# Fitting a minibinder to a glutathione S-transferase

How does a small helical protein cover a surface where aromatic rings and methionines lie beside charged glutamates? Burying nonpolar surface is generally favorable, but a polar group stripped of water needs a new partner. This site on a glutathione S-transferase from Weeksellaceae poses that problem to a 67-residue minibinder. Every structure here, and every gain, loss or tie, is computed rather than measured.

Target sequence: MKPDIVFNKDFDAATVFVMAIYQNKPALVWDYFTKAELLDQWWAPKPWRCETSNLDFREGGKWNYAMVGPDNERHRAGVIYEEINAPRSISWIDFFADENGNPTSEIPSVNWLIGFTGVEEGTKLTINIHFNSENDMKTILEMGFEEGFKMALNQLAEIINGKNRP

Starting binder: MSFAVVYLYDNGEENLQQLADRGMDDATADRMFELHRRVAEGFNTGFTAADKADLLELLEIVRKYKQ

The two are predicted to dock like this:
């Protein structure tokens, strides 16, 4: 049930490459990355939930959301969409927000390039993550980014599989 | 990036306990858990430069005891 997740780290380039194959058509996987009501189902590792406050899916638009914990802890974040080549790829710059929703300069931003490729088994999801520096990459990884993101990617597989794929 | 914060908040305490159980002295363990608590609270209320300093000290302790 869990996909085999590739998580390759290149410290010299300050990049992470992620790949997973989902046994679903690309249009479905695309929707789960681009629609607020679908993102909210999987983006936050359990027992946290994702609550989208705004998703303006266009180049220059923003997705603003919070990770909400079981004791109502609220960690606000967002992305700014850079390039959208629907239905094939999305790039964005993420940011961590303070309690007023403003980006915080104390936590590094990261560039993501997300690709959706149809393959015989379903969809090959690829994510190229570029950090501003090797030190930023080390800090984020040491906080547990790999572990947290793998949890979310496995949740996506579970949720899509349990919905009898449209 | 938000995944790292949630993972640090929710699952980091168990990982830090495993490090403490590997023979870390009590003073270092007490400091490590206090830093974790401060950093986690900072993400909830608004992460400051002082919280970043606490995070970097926490990660230095973790790095020293990780194998």
């Amino acid at each position: 049930m869990k996909p085999d997740i590739v998580f390759n780290k290149d410290f010299d380039a300050a990049t992470v490459f992620v790949m997973a194959i989902y046994q679903n058509k690309p249009a479905l996987v695309w929707d789960y990355f681009t629609k607020a009501e679908l993102l909210d189902q999987w983006w936050a590792p359990k027992p946290w939930r994702c609550e989208t406050s705004n998703l303006d899916f266009r180049e220059g638009g923003k997705w603003n959301y919070a990770m909400v914990g079981p004791d109502n802890e609220r960690h606000r974040a967002g992305v700014i969409y850079e390039e959208i080549n629907a239905p094939r790829s999305i790039s964005w710059i993420d940011f961590f927000a303070d309690e007023n929703g403003n980006p915080t300069s104390e936590i590094p931003s990261v560039n993501w390039l997300i690709g959706f490729t149809g393959v015989e088994e379903g969809t090959k999801l690829t994510i190229n993550i570029h950090f501003n520096s090797e030190n930023d990459m080390k800090t984020i990884l040491e906080m547990g980014f790999e572990e947290g993101f793998k949890m979310a990617l496995n949740q996506l597989a579970e949720i899509i599989n349990g919905k009898n794929r449209p | 990036m938000s995944f790292a914060v949630v993972y640090l908040y929710d699952n980091g305490e168990e990982n830090l306990q495993q490090l403490a159980d590997r023979g870390m002295d009590d003073a270092t363990a007490d400091r490590m858990f206090e830093l974790h608590r401060r950093v986690a609270e900072g993400f909830n209320t608004g992460f400051t430069a002082a919280d970043k300093a606490d995070l970097l000290e926490l990660l230095e302790i973790v790095r020293k005891y990780k194998q």

Each trial mutates the parent sequence, meaning the best binder so far, and is compared with it.

## 1. L55V

Binder L55, in helix 3, rests against target M143. Can the shorter valine of L55V do the same job?

The variant scores below the parent sequence. No reliable pose emerges, so we can only infer that valine reaches the methionine less well or suits the helix less.

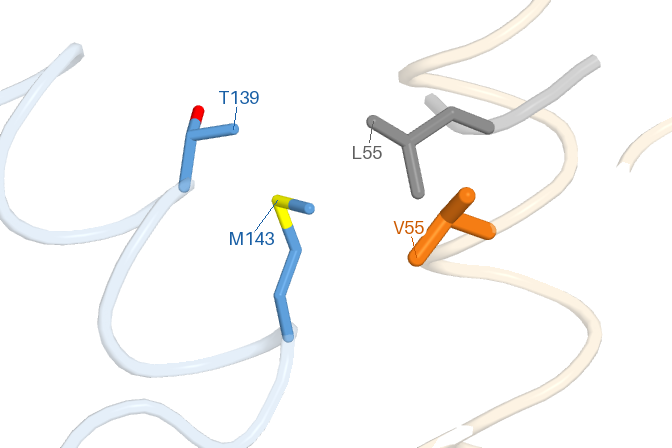
L55V near target T139 and M143, with the old side chain gray, the new one orange and target residues blue. Throughout, dashed lines are the polar contacts of just the one model drawn; the description keeps to bonds found in a majority of the models.

## 2. A4V

In helix 1, binder A4 lies against target M143 and F145. What happens when A4V offers these nonpolar neighbors more carbon?

It scores below the parent sequence, and the binder cannot be placed with confidence. A branched side chain may crowd a space that fits a methyl group.

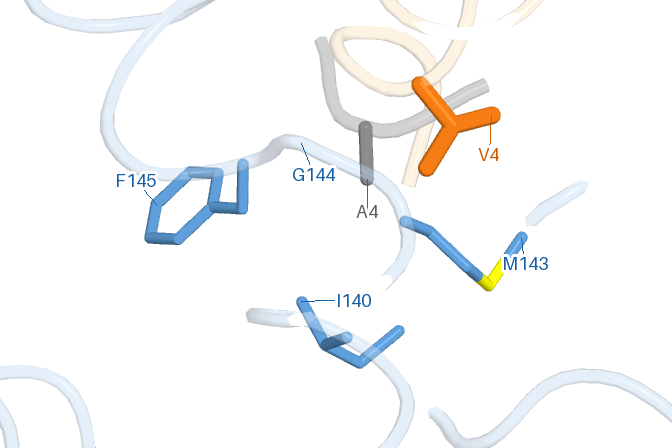
A4V with target I140, M143, G144 and F145.

## 3. A4F

Would a ring behave differently? A4F puts phenylalanine where that same alanine meets target M143 and F145.

This mutation also scores below the parent sequence, again without a dependable pose. Both larger residues lose to alanine, which suggests that room is limited here.

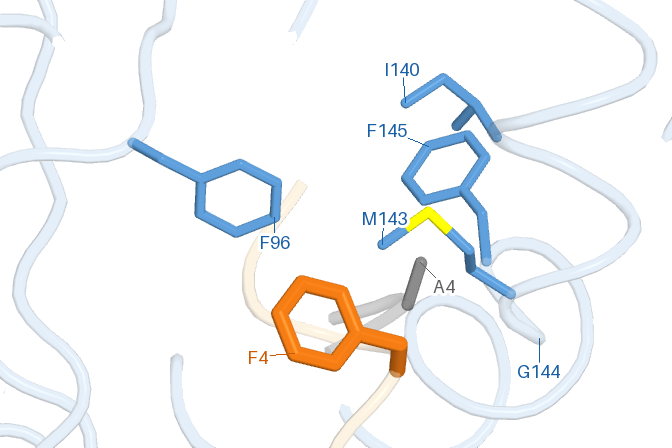
A4F among target F96, I140, M143, G144 and F145.

## 4. G46N

Binder G46 sits in a loop and makes no lasting contact with the target. Does giving it an amide side chain, through G46N, matter?

The result scores far above the parent sequence and takes its place. N46 lies against target E99 and hydrogen-bonds to its backbone, while binder F47 gains a backbone hydrogen bond to target T104. Binder M1 and F3 lose touch with target P108 and W112, respectively, but anchoring the loop probably outweighs that.

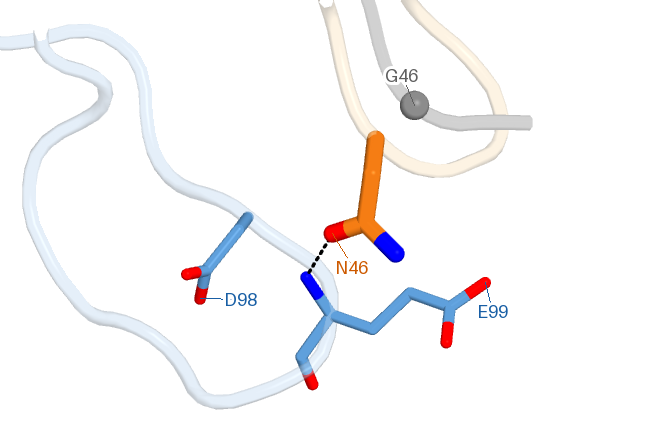
G46N beside target D98 and E99.

## 5. Y7L

Binder Y7, in helix 1, covers target G144, E147 and G148. Can Y7L replace its ring with an aliphatic group?

Leucine scores below the parent sequence. It touches target E147, G148 and M151 but not G144, and binder N46 loses its hold on target E99. A flat ring may better cover the backbone that glycines leave exposed.

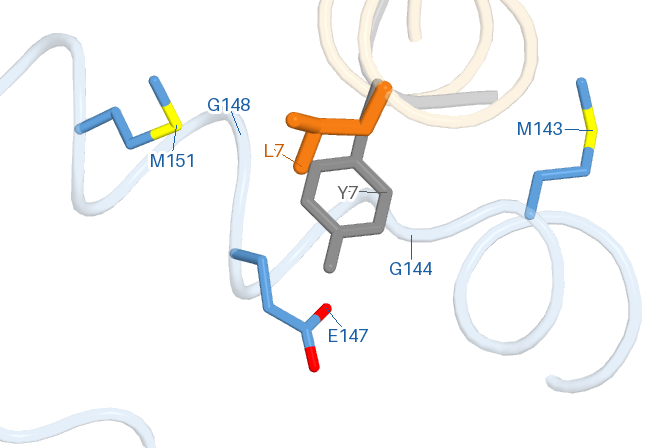
Y7L with target M143, G144, E147, G148 and M151.

## 6. N44Y

In helix 2, binder N44 touches target E73, hydrogen-bonds to the backbone of target R74, and bonds through its own backbone to target R76. How does the bulky tyrosine of N44Y fare?

It scores below the parent sequence. Y44 keeps only the E73 contact. Binder S2 gains a hydrogen bond to target H75, but binder F43 and N46 part from target I107 and E99, respectively. Tyrosine apparently gives up hydrogen bonds without adding packing in return.

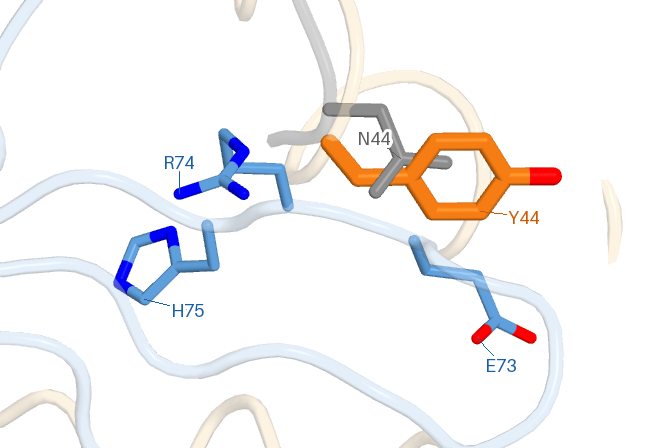
N44Y beside target E73, R74 and H75.

## 7. R63K

Binder R63, in helix 3, forms a salt bridge with target E142. Does it matter if R63K supplies the charge from lysine?

The two score about level, and the parent sequence keeps arginine. K63 retains the bridge and lies against E142, although binder Y9 loses its hydrogen bond to target E73. Either positive group seems to serve.

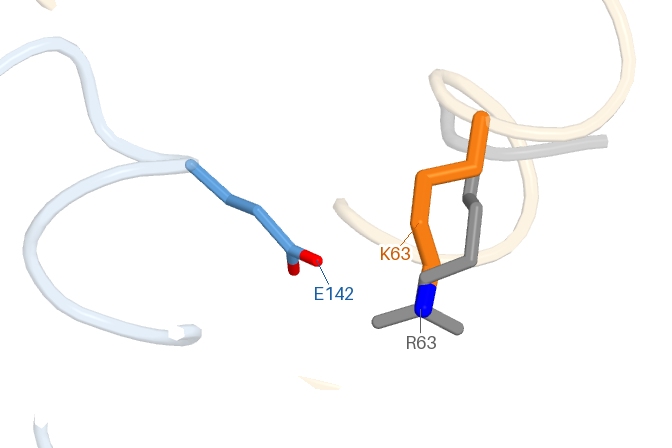
R63K opposite target E142.

## 8. F43Q

Binder F43, in helix 2, nestles among target H75, F96, I107 and M143, and its backbone hydrogen-bonds to H75. What does F43Q do by putting an amide there?

Glutamine scores far below the parent sequence and leaves the pose uncertain. A flexible polar chain is probably a poor substitute for a ring among these largely nonpolar neighbors.

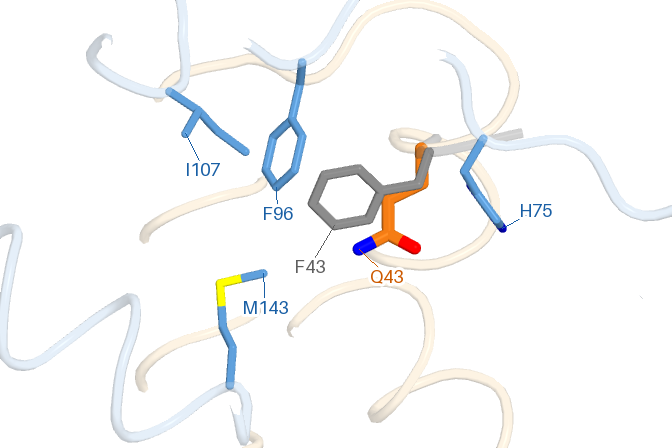
F43Q among target H75, F96, I107 and M143.

## 9. F3G

From helix 1, binder F3 reaches into a pocket lined by target W43, P45, M67, F145, G148, F149 and A152. What follows when F3G removes the side chain?

The design scores far below the parent sequence. G3 holds no stable contact and the binder shifts, separating its M1 from target F95 and I107 and breaking the hydrogen bond from its S2 to target Y65. An empty pocket is the likely cost, perhaps compounded by glycine loosening the helix.

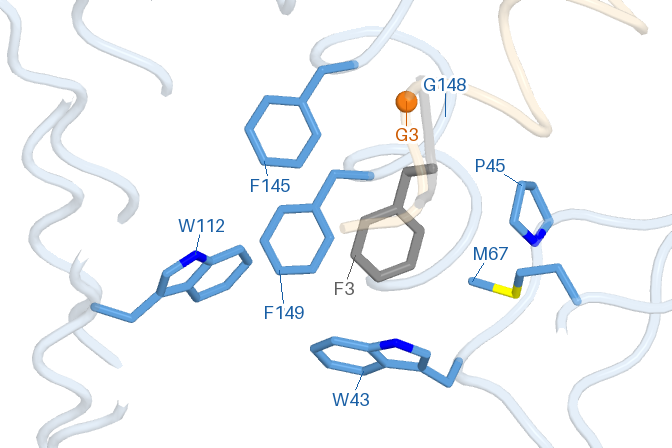
F3G with target W43, P45, M67, W112, F145, G148 and F149.

## 10. V5M

Binder V5, in helix 1, meets target H75 and F96. How do those rings receive the longer methionine of V5M?

This variant scores below the parent sequence. M5 keeps the same partners and binder L59 gains target M143, but binder Y9 loses target W48 and E73, including the hydrogen bond. The extra length may nudge the helix away one turn farther along.

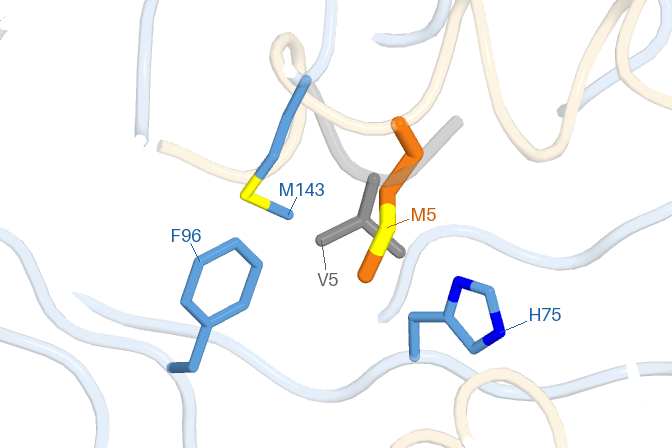
V5M near target H75, F96 and M143.

## 11. F3W

Return to binder F3, in its pocket between target W43, M67, F149 and their neighbors. How does the double ring of F3W compare?

Tryptophan scores far below the parent sequence. Of the pocket residues it touches only M67, and binder N46 loses target E99. The pocket appears too small for it.

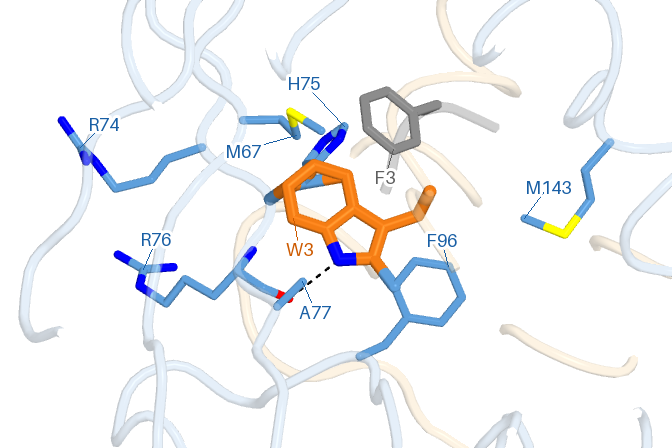
F3W, with the old binder laid onto the new pose, near target M67, R74, H75, R76, A77, F96 and M143.

## 12. L59N

Binder L59, in helix 3, leans on target T139 and E142. Both are polar, so how does the polar mutation L59N fare?

It scores far below the parent sequence, with no trustworthy pose. Threonine and glutamate also have carbon surfaces, which leucine probably covers better. Asparagine may weaken the helix as well.

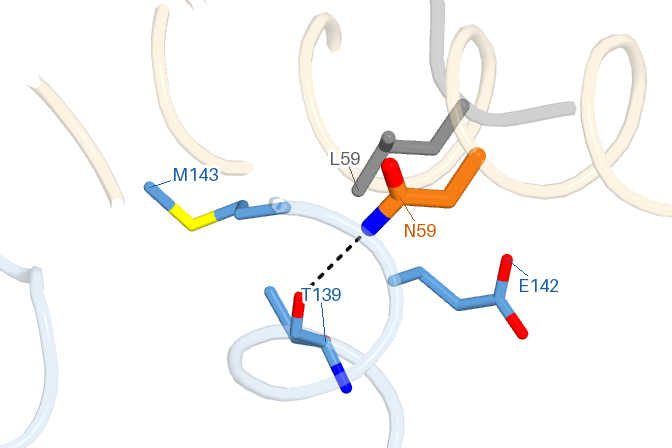
L59N beside target T139, E142 and M143.

## 13. F3L

F3L keeps binder position 3 hydrophobic but takes away the ring that meets target W43, F145 and F149. Is hydrophobicity enough?

Leucine scores below the parent sequence, though by less than glycine or tryptophan. The binder moves, and L3 lands outside the pocket on target I107 and M143, while binder M1, A4 and V5 pick up different contacts. Together, these variants suggest a pocket matched to phenylalanine's size and shape.

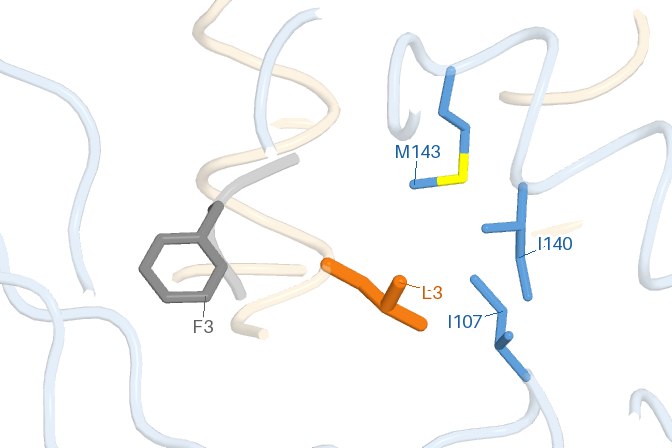
F3L, with the old binder laid onto the new pose, near target I107, I140 and M143.

## 14. N44L

Binder N44 still touches target E73 and hydrogen-bonds with target R74 and R76. What if N44L substitutes a nonpolar side chain of similar shape?

The mutation scores above the parent sequence and is carried forward. L44 lacks those hydrogen bonds but lies along target E73, R74 and H75. Binder S2 switches its hydrogen bond from target Y65 to H75, and binder F43 loses packing against target H75 and I107. Leucine plausibly repays the lost bonds by fitting this strand more closely than tyrosine can.

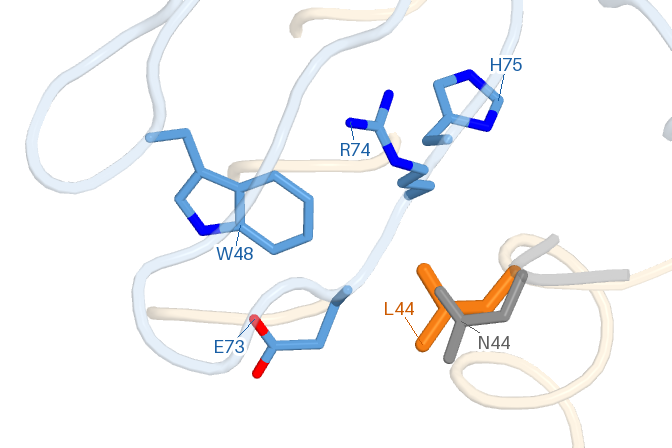
N44L with target W48, E73, R74 and H75.

## 15. L59K

Binder L59 contacts target T139 and the negatively charged E142. What does a positive charge, introduced by L59K, do here?

Lysine scores far below the parent sequence, and its pose is too uncertain to read. As with asparagine, the likely cost is lost nonpolar packing, for which a nearby opposite charge does not seem to compensate.

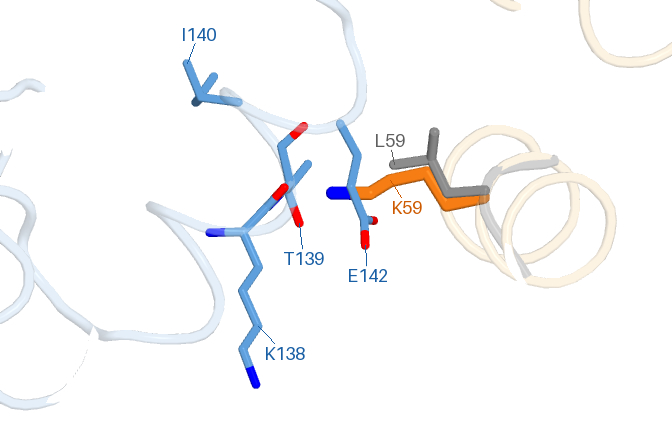
L59K, laid onto the earlier design's pose, near target K138, T139, I140 and E142.

## 16. E13P

Binder E13, in helix 1, has no persistent partner on the target. What comes of E13P, which trades its charge for a rigid proline?

Proline scores above the parent sequence and is kept. P13 has no persistent partner either, so contacts do not explain the gain. It might restrain the local backbone or lessen repulsion from the target's acidic residues.

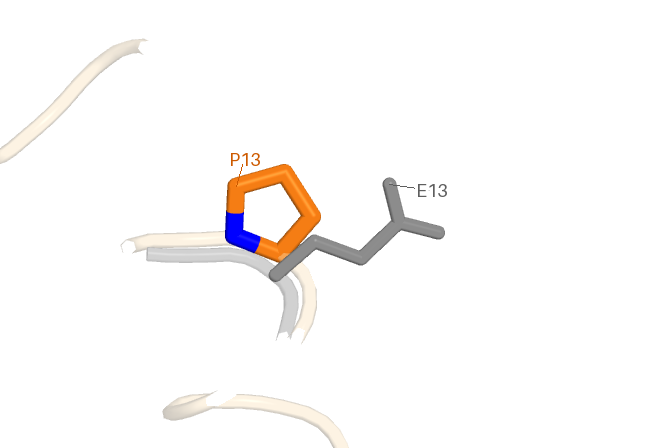
E13P, with no target residue close enough to be drawn.

## What does this target want?

The best design of the series carries E13P+N44L+G46N, scores far above the start and has a confidently predicted interface.

Final binder: MSFAVVYLYDNGPENLQQLADRGMDDATADRMFELHRRVAEGFLTNFTAADKADLLELLEIVRKYKQ

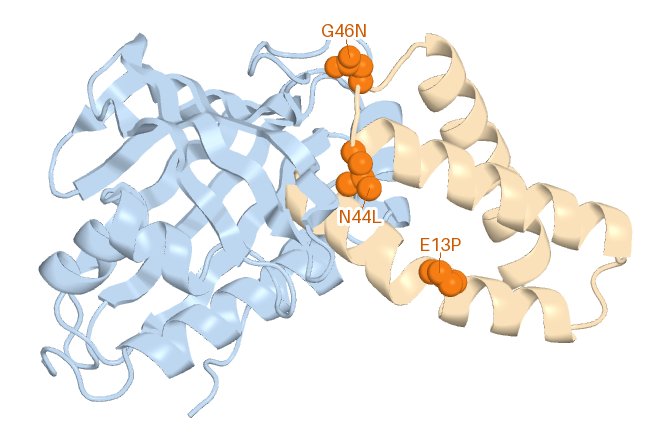
The whole final complex, with the target pale blue, the binder pale orange and the side chains that differ from the start as orange spheres.

The predictions favor closely sized side chains on binder helix 1. Phenylalanine at position 3 fills the target's aromatic pocket, flanked by a small alanine at 4, a compact valine at 5 and a flat tyrosine at 7. On helix 2, they favor phenylalanine at 43 against target F96 and M143, and leucine at 44 along the target strand from E73 to H75. On helix 3, they favor leucines at 55 and 59, with arginine or lysine at 63 facing target E142.

Asparagine at binder position 46 and proline at 13 are also favored, for less certain reasons. The loop hydrogen bonds that arrive with N46 are absent from the final model, and P13 makes no steady contact.

For predicted binding, the changes to avoid are resizing the ring at binder position 3, enlarging 4 or 5, trading the ring at 7 for leucine, placing tyrosine at 44, shortening 55, and putting polar or charged groups at 43 or 59.